# Reading an antibody interface on a DUF4440 protein

A phenylalanine sits between two tyrosines in a loop of the target, a DUF4440 domain-containing protein from Bacillota. Beside it runs a helix bearing several acidic side chains. The binder is an antibody Fv.

Target sequence: MKEKILTLEKNLYKLEYISNKEWLEKIIDNNFSECGKSGYLFYKKDTIESLLECTEDRPIKIYNYEYKKIDEKTYLVHYITKSQDKIYYRTSIWINNLELKLLYHQATEFHEKIDLIEY

Starting design: VH: EVKLVESGGGLVQPGGSLKLSCAASGIDFSKSKMSWVRQTPEKRLEWVAYINSLSRLIYYPDTVKGRFTISRDNAKNSLYLQMSSLRSEDTAMYYCAREWFDKDTIRYDVVWGAGTTVTVSS VL: DIQMTQSPSSLSASLGGKVTITCKASQDVKKYLAWYQHKPGKGPRLLIQYTDLLQPDIPSRFTGSGSGRDYSFSISNLEPEDIAIYYCLQYYSENTFGGGTQLEIK

Computed backbone of the complex, before any changes:
């Protein structure tokens, strides 16, 4: 499960996957929401539409990946990404009711000094 | 200045076909979300087709699904609506619309053409 | 599909008065709710987006509010130029108009 979710998180930064509407509809929960660098809330339809307009991979590496099963169906992951001169602490919640789906994503600008370990 | 000009409307018999065109200028058409919207004689507005900038998301309501096809030619800054199996209830003024959404400010905007009339009658 | 129930279908009001139009969505539209004005011989005109965000050059006497499934639109200090059909539009999922409200001024 830990490696499966890590792979899915990586795939959400790859054009090959995010240009595929059927894959996005499958992997993102209907109740999905996110709040990222812009500071606005976005929902499943917003996120799919935005991803379907991407023309290139985002060259993002995942650092310091942490995984925790918090209940029978629910998984919490944290990781760090780097963008230009800023570091973002990211949180995702995945649920596995019948299929594994992304329920929530948060990105927060991170100011703590930390050793980055690529995953 | 954004400008949208629809053409191709006219009188057509039930069961017939018609192709509408929309010429866009004053925008980066290759990055634009485009739609066809119609106003019926009863003054109802209906969103009848949507296409994103890369043609990766296309939407039709059930009322026209299977009969209408939206397409775009980004090299010609042109939007199209191919209509087939036309019915009397498809009689309307058809508008080309360009949607803009700025996710950084939650700003939504729409630009409309003046419309082209489609009449489906025996 | 998200259905939009717009009320009332028609209104008659006096110059300088205030009117309120409502829209109810069949599900939560996350404040992705716009209000349009449509006059004969012209394309529709966007007045308000995201429930209450007024478009540039639209007078502040036009207002919107709401959340979830329930949204309202008001025009204060009615002027003769406000005679039009008004529509709500949800754009959370697959863009759906309300049925429209014809405003008359007497």
């Amino acid at each position: 499960m830990k490696e499966k979710i890590l792979t899915l998180e990586k795939n959400l930064y790859k054009l090959e996957y995010i240009s595929n509407k059927e894959w996005l509809e499958k992997i993102i929960d209907n109740n999905f929401s996110e709040c990222g660098k812009s500071g606005y809330l976005f929902y499943k339809k917003d996120t799919i539409e935005s991803l379907l307009e991407c023309t290139e991979d985002r060259p993002i590496k995942i650092y310091n990946y942490e995984y925790k099963k918090i209940d029978e169906k629910t998984y919490l992951v944290h990781y760090i990404t780097k963008s230009q001169d800023k570091i973002y602490y990211r949180t995702s919640i995945w649920i596995n009711n019948l299929e594994l789906k992304l329920l929530y994503h948060q990105a927060t600008e991170f100011h703590e000094k930390i050793d980055l370990i690529e995953y | 200045e954004v400008k949208l000009v629809e053409s191709g409307g006219g009188l057509v018999q039930p069961g017939g076909s018609l192709k509408l065109s929309c010429a866009a200028s004053g925008i980066d058409f290759s990055k634009s979300k485009m739609s066809w919207v119609r106003q019926t004689p009863e003054k109802r507005l209906e969103w009848v087709a949507y296409i994103n900038s890369l043609s990766r998301l296309i939407y039709y309501p059930d009322t026209v699904k299977g009969r209408f096809t939206i397409s775009r030619d980004n090299a010609k800054n042109s939007l199209y609506l191919q209509m087939s199996s036309l019915r009397s209830e498809d009689t309307a003024m058809y508008y080309c619309a360009r949607e803009w959404f700025d996710k950084d400010t939650i700003r939504y905007d729409v630009v409309w053409g003046a419309g082209t009339t489609v009449t489906v009658s025996s | 599909d998200i259905q939009m129930t717009q009320s009332p279908s028609s209104l008659s009001a006096s110059l300088g008065g205030k009117v309120t139009i409502t829209c109810k969505a069949s599900q939560d539209v996350k404040k992705y709710l716009a209000w349009y004005q449509h006059k004969p011989g012209k394309g529709p005109r966007l007045l308000i987006q995201y429930t209450d965000l007024l478009q540039p050059d639209i007078p502040s006497r036009f207002t919107g509010s709401g959340s979830g499934r329930d949204y309202s639109f008001s025009i204060s200090n009615l002027e003769p130029e406000d005679i039009a059909i008004y529509y709500c539009l949800q754009y959370y999922s697959e863009n759906t108009f309300g049925g429209g409200t014809q405003l008359e001024i007497k």

All structures and binding changes here come from computational prediction, not measurement. Numbering is sequential along each chain. Binder residues carry VH or VL, and residues without a prefix belong to the target. Each step modifies the incumbent, the best design so far.

## Step 1

Problem: VH S53, in CDR-H2, only grazes E53. What does VH S53→P do?

Solution: The variant is a poorer predicted binder. It has no reliable pose, so its contacts are unknown. Proline restricts the backbone and may distort the loop.

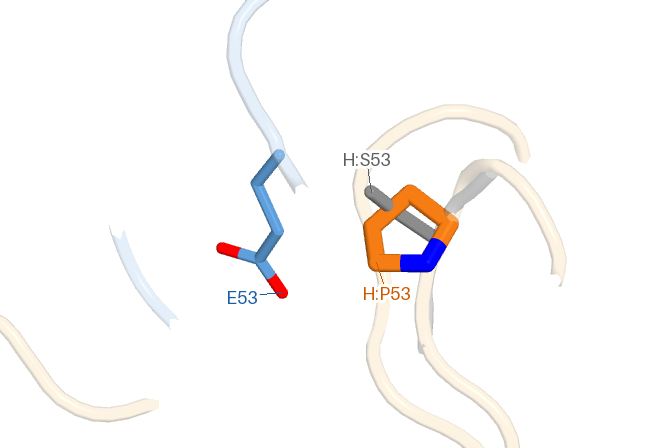
VH S53→P near E53, overlaid on the incumbent's pose, with the old side chain gray, the new one orange and target residues blue. Throughout, dashed lines are the polar contacts of just the one model drawn; the text counts only contacts that most of the models share.

## Step 2

Problem: VH R56 rests against S19 and L52 and hydrogen-bonds to the backbone of L52 and C54. How does VH R56→Y fare?

Solution: Predicted affinity falls sharply. The variant cannot be placed with confidence. Arginine can donate hydrogen bonds to several backbone carbonyls at once, which tyrosine probably cannot reproduce.

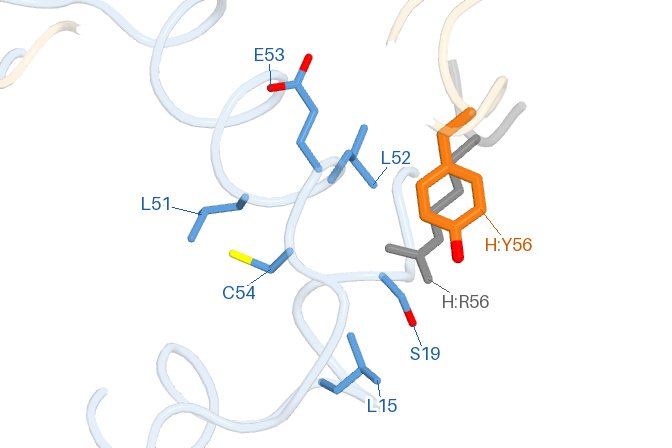
VH R56→Y with S19, L52 and C54.

## Step 3

Problem: VH S53→D changes the serine that brushes E53. What follows?

Solution: The substitution is predicted to be harmful. Aspartate puts a negative charge near E53, and VH K33 stops packing against that glutamate. Repulsion is the likely cause.

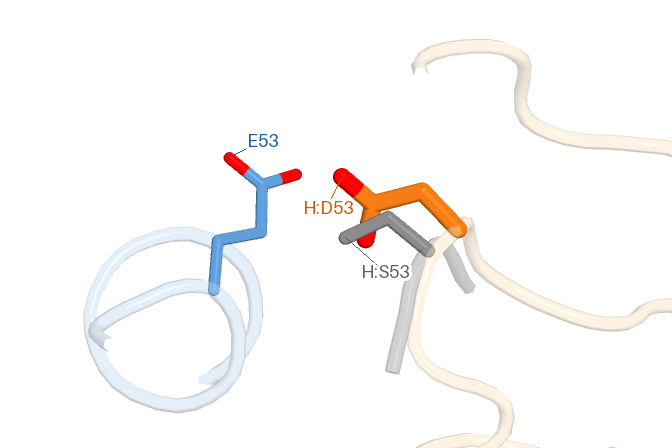
VH S53→D with E53.

## Step 4

Problem: VL K30, in CDR-L1, lies against Y43. What is the effect of VL K30→Y?

Solution: The variant underperforms in silico. Tyrosine also packs against Y43, so the contacts leave the decline unexplained.

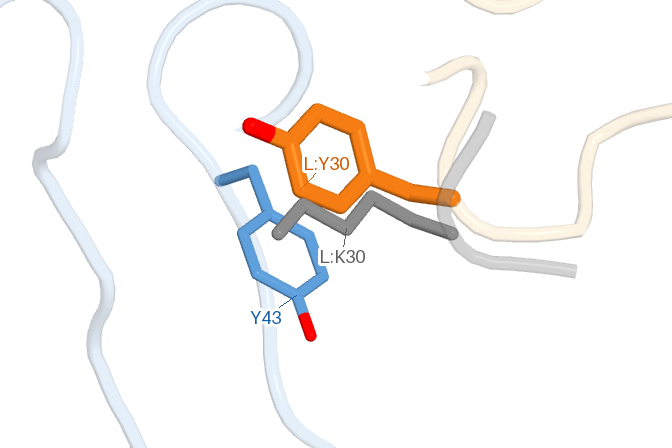
VL K30→Y with Y43.

## Step 5

Problem: VL S93, in CDR-L3, packs against K45. How does VL S93→G compare?

Solution: Predicted affinity rises, and this variant becomes the incumbent. The glycine backbone hydrogen-bonds to K45. Removing the side chain may let the loop settle more comfortably around the lysine.

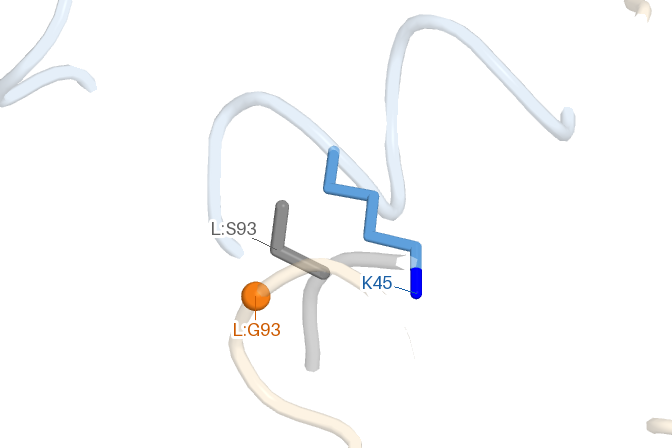
VL S93→G with K45.

## Step 6

Problem: VL Y32 packs against Y43 and D46 and hydrogen-bonds to D46. What happens with VL Y32→Q?

Solution: The substitution is predicted to be advantageous and is carried forward. Glutamine keeps the hydrogen bond with less packing, while VH D104 gains contact with K37. A slimmer donor may satisfy D46 and leave the neighboring loops room to adjust.

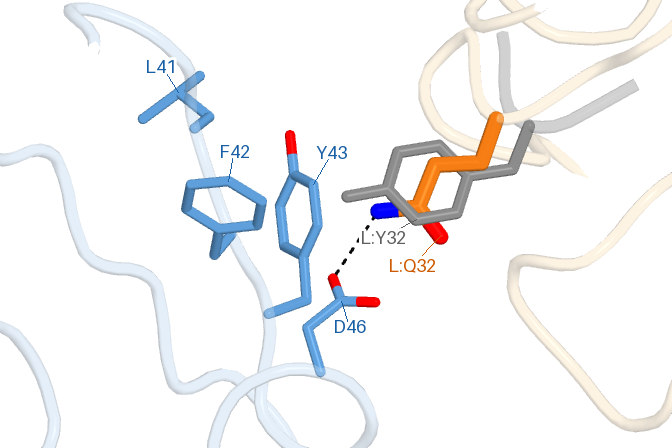
VL Y32→Q with F42, Y43 and D46.

## Step 7

Problem: VL Y91 hydrogen-bonds to K45 through its backbone. What does VL Y91→S change?

Solution: It is predicted to be tolerated, scoring about level with the incumbent, which stays. Serine keeps the backbone bond, though VH D104 loses a salt bridge to K37. The ring seems dispensable for holding K45.

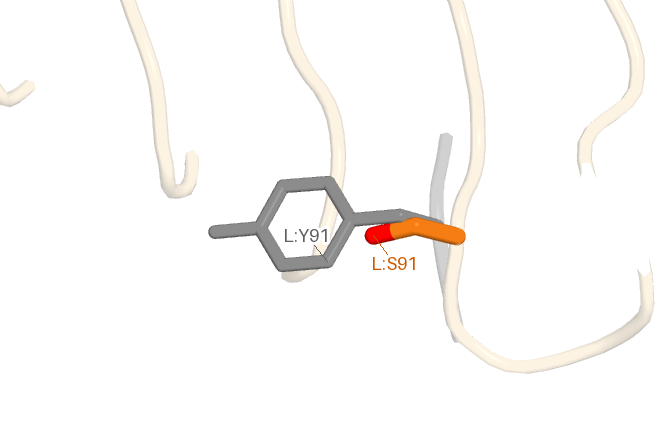
VL Y91→S in close-up.

## Step 8

Problem: VH K103, in CDR-H3, forms a salt bridge with E34 and packs against F42. VH Y108 has no consistent target contact, and VL Y50 lies against Y40. How do VH K103→W, VH Y108→R and VL Y50→L fare together?

Solution: The combination outperforms in silico, and all three substitutions enter the incumbent. Tryptophan gives up the E34 bridge but spreads across F42, D46, E49 and S50 and hydrogen-bonds to E53. VL L50 still meets Y40, and VH R108 makes no lasting contact. VH K33 gains salt bridges to E49 and E53 while losing its packing on E53, and VH N52 lets go of E53.

The indole plausibly suits this spot, offering a broad face and an NH donor, but no substitution is isolated, so the credit stays with the set.

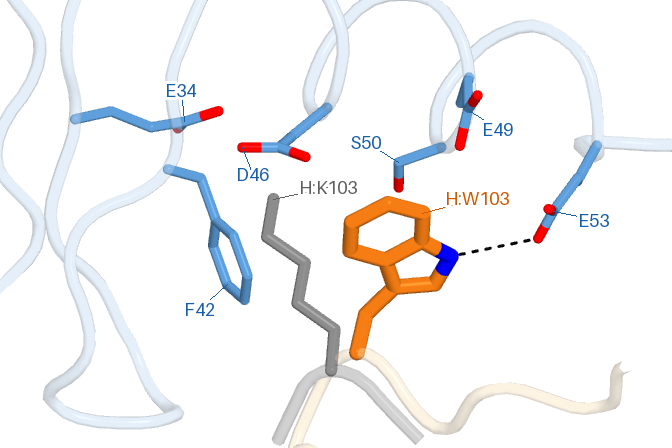
VH K103→W with E34, F42, D46, E49, S50 and E53.

## Step 9

Problem: VH L54 packs against E53 and T55. VL Y91 bonds to K45 through its backbone, while VL G93 now only skims that lysine. What comes of VH L54→W, VL Y91→Q and VL G93→Y?

Solution: Predicted affinity falls. VH W54 packs against T55 alone, and the backbone bond to K45 passes from VL position 91 to VL Y93. VH I106 gains S38, but VH L57 loses L52 and VL L53 loses Y40. The added bulk may shift the fit, though no single culprit emerges.

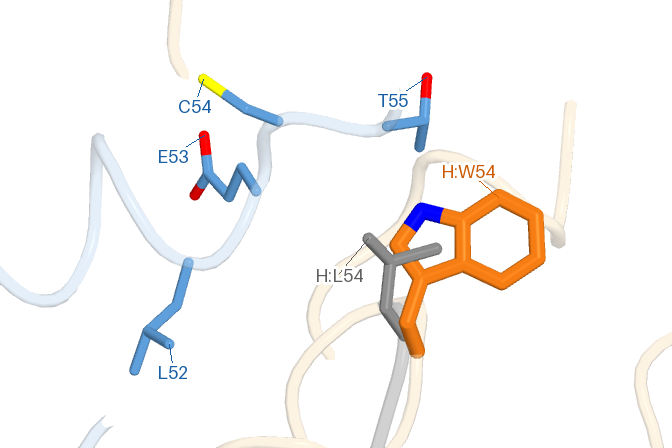
VH L54→W with E53 and T55.

## Step 10

Problem: VL L50, in CDR-L2, rests against Y40. What does VL L50→E do?

Solution: This variant is a poorer predicted binder. Glutamate finds no stable contact, VL L53 leaves Y40, and VH F101 leaves F42. A charged group probably covers this aromatic patch less well than leucine or tyrosine.

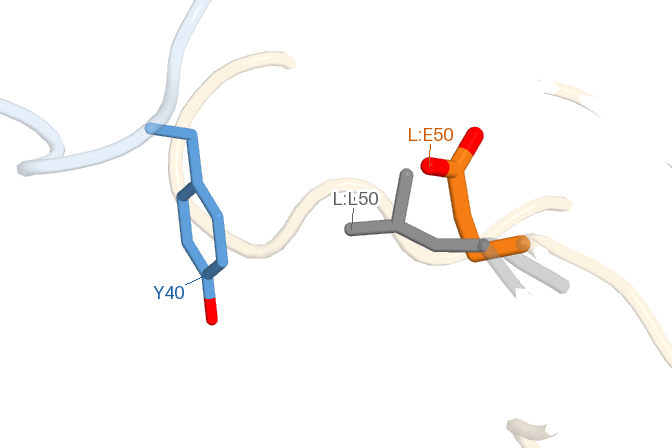
VL L50→E with Y40.

## Step 11

Problem: VH L57 spans K21, E49 and L52, VH F101 packs against F42, and VL Y91 makes its backbone bond to K45. What results from VH L57→V, VH F101→H and VL Y91→E?

Solution: The set is predicted to be severely damaging. Valine reaches only L52, histidine has no steady contact, and glutamate keeps the K45 bond. VH W103 gains packing on E53, while VL L53 loses Y40. Reduced hydrophobic coverage is a plausible cause, though the substitutions cannot be separated.

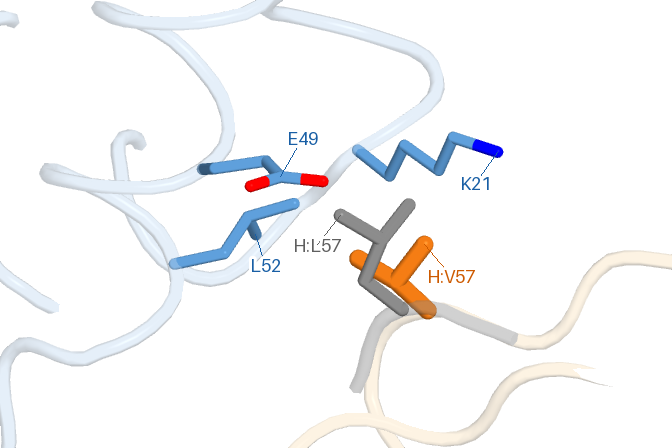
VH L57→V with K21, E49 and L52.

## Step 12

Problem: VH R56 contacts S19, L52 and C54, VL L53 packs against Y40, and VL Y92 against Y43. How do VH R56→G, VL L53→P and VL Y92→F perform?

Solution: Together they underperform in silico. Glycine merely brushes K21 and L52, proline loses Y40, and phenylalanine retains Y43. VH F101 also loses F42. The missing arginine hydrogen bonds probably contribute, consistent with step 2.

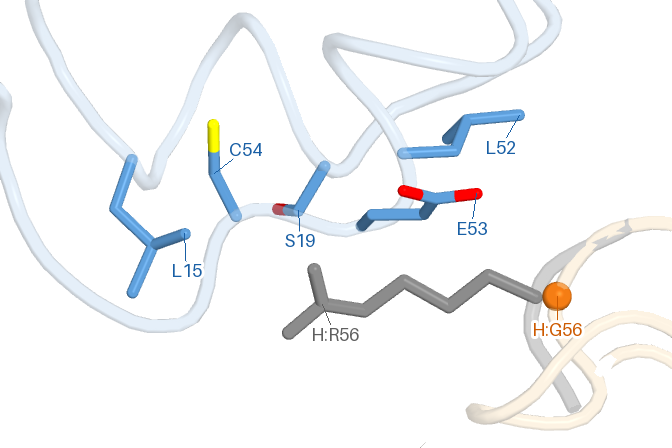
VH R56→G with S19, L52 and C54.

## Step 13

Problem: VL K30 still lies against Y43. What about VL K30→W?

Solution: The substitution is predicted to be harmful. Tryptophan keeps the Y43 contact, but VL L53 loses Y40. Taken with step 4, this suggests that lysine's flexibility or charge suits the position better than a ring does.

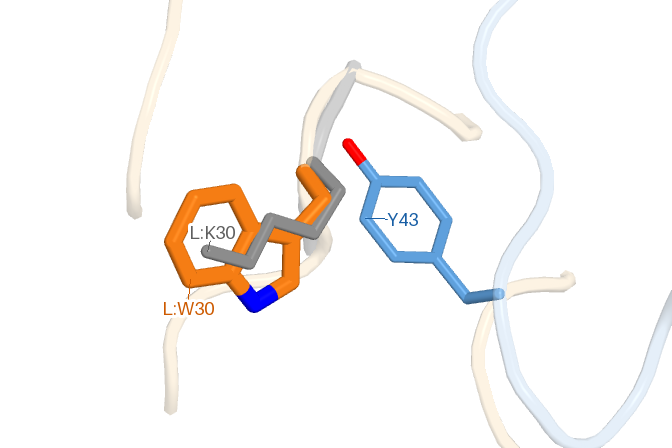
VL K30→W with Y43.

## Step 14

Problem: VH N52 grazes L52, VH S53 grazes E53, and VH L57 packs against K21, E49 and L52. What follows from VH N52→Y, VH S53→D and VH L57→K?

Solution: The variant is a much poorer predicted binder. No trustworthy pose emerges. The aspartate is already unfavorable alone in step 3, and a lysine near K21 may add repulsion, but each substitution's share is unknown.

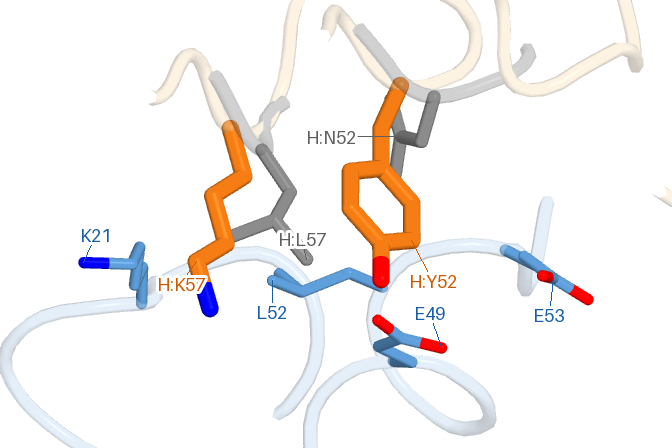
VH L57→K and VH N52→Y with K21, E49, L52 and E53, overlaid on the incumbent's pose.

## Step 15

Problem: VH R56 bonds to the backbone of L52 and C54, VL K30 meets Y43, and VL G93 skims K45. What do VH R56→G, VL K30→T and VL G93→S produce?

Solution: Predicted affinity falls steeply. The pose is too uncertain to read. The set removes the arginine again and reverses step 5, and both changes may contribute.

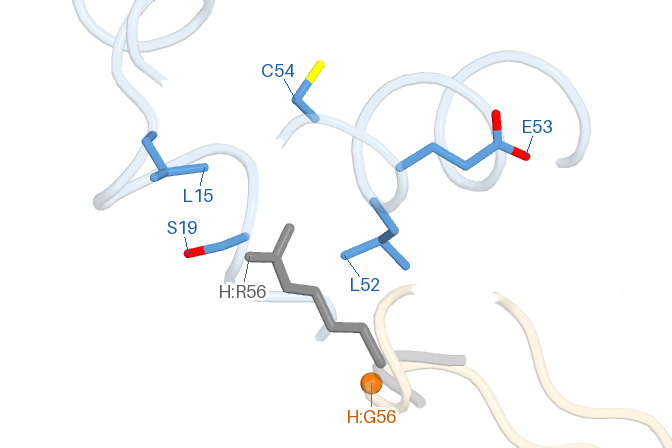
VH R56→G with S19, L52 and C54, overlaid on the incumbent's pose.

## Step 16

Problem: VH N52 lightly touches L52, VL L53 packs against Y40, and VL Y92 against Y43. How do VH N52→L, VL L53→F and VL Y92→K compare?

Solution: The set is predicted to be harmless but brings no clear gain, so the incumbent stays. VH L52 packs against E49 and L52, VL K92 retains Y43, and VL F53 loses Y40. VH K33 loses its E53 bridge and sits near the like-charged K45, while VH L54 loses T55 and VH L57 loses E49. The new packing may offset these costs.

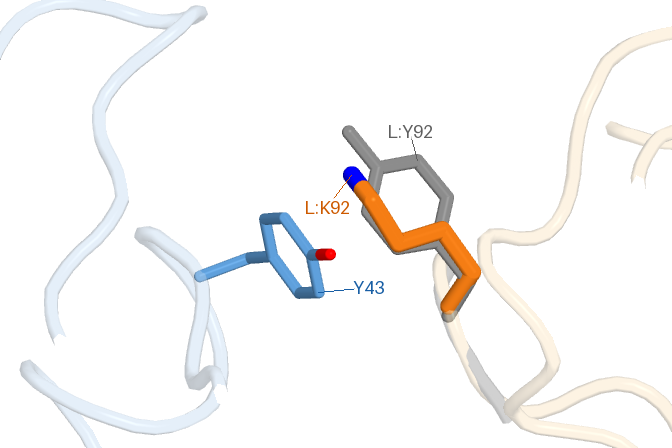
VL Y92→K with Y43.

## Step 17

Problem: VH Y50 brushes E49, VH F101 packs against F42, and VL G93 skims K45. What is the effect of VH Y50→D, VH F101→Y and VL G93→K?

Solution: The variant underperforms badly in silico. Neither VH D50 nor VH Y101 holds a target contact. Hydrogen bonds form from the VL K93 backbone and VL N95 to K45, and from VH N52 to the L52 backbone, but VH K33 loses its E53 bridge and VL L53 loses Y40. Lost F42 packing and an acid near the acidic helix may outweigh the new bonds.

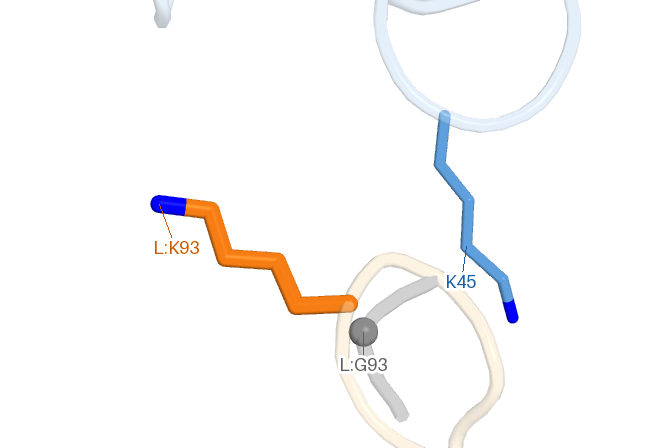
VL G93→K with K45.

## What the target asks of a binder

The best design is the incumbent from step 8, a far better predicted binder than the start, with a confidently modelled interface. It carries VH K103→W, VH Y108→R, VL Y32→Q, VL Y50→L and VL S93→G.

Final design: VH: EVKLVESGGGLVQPGGSLKLSCAASGIDFSKSKMSWVRQTPEKRLEWVAYINSLSRLIYYPDTVKGRFTISRDNAKNSLYLQMSSLRSEDTAMYYCAREWFDWDTIRRDVVWGAGTTVTVSS VL: DIQMTQSPSSLSASLGGKVTITCKASQDVKKQLAWYQHKPGKGPRLLIQLTDLLQPDIPSRFTGSGSGRDYSFSISNLEPEDIAIYYCLQYYGENTFGGGTQLEIK

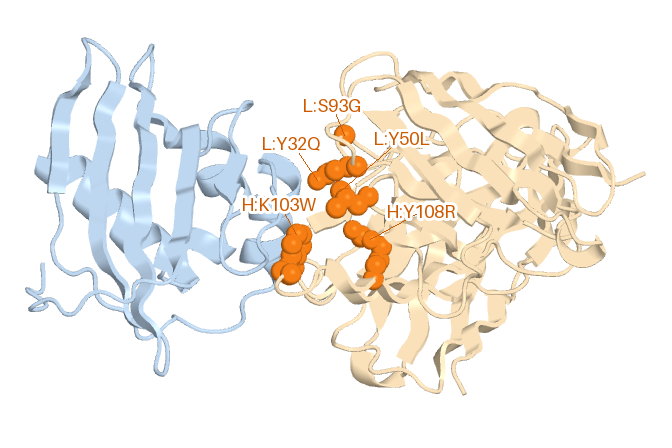
The final complex, with the target pale blue, the binder pale orange and side chains that differ from the start as orange spheres.

Along the acidic helix, the predictions favor cations and hydrogen-bond donors: VH K33 for E49 and E53, VL Q32 for D46, and VH R56 for the backbone of L52 and C54. VH L54 and VH L57 add aliphatic packing, while VH W103, tested only in combination, links the helix to F42.

On the aromatic loop, they favor hydrophobic cover from VH F101, VH I106, VL L50 and VL L53, with VL K30 and VL Y92 against Y43. K45 is met by the backbone at VL position 91, where serine serves about as well as tyrosine, and glycine is preferred at VL position 93.

They disfavor replacing VH R56, placing proline or aspartate at VH position 53, introducing glutamate at VL position 50, and putting large aromatics at VL position 30. Changes to VH L57 and VH F101 also fare poorly, though only combinations test them.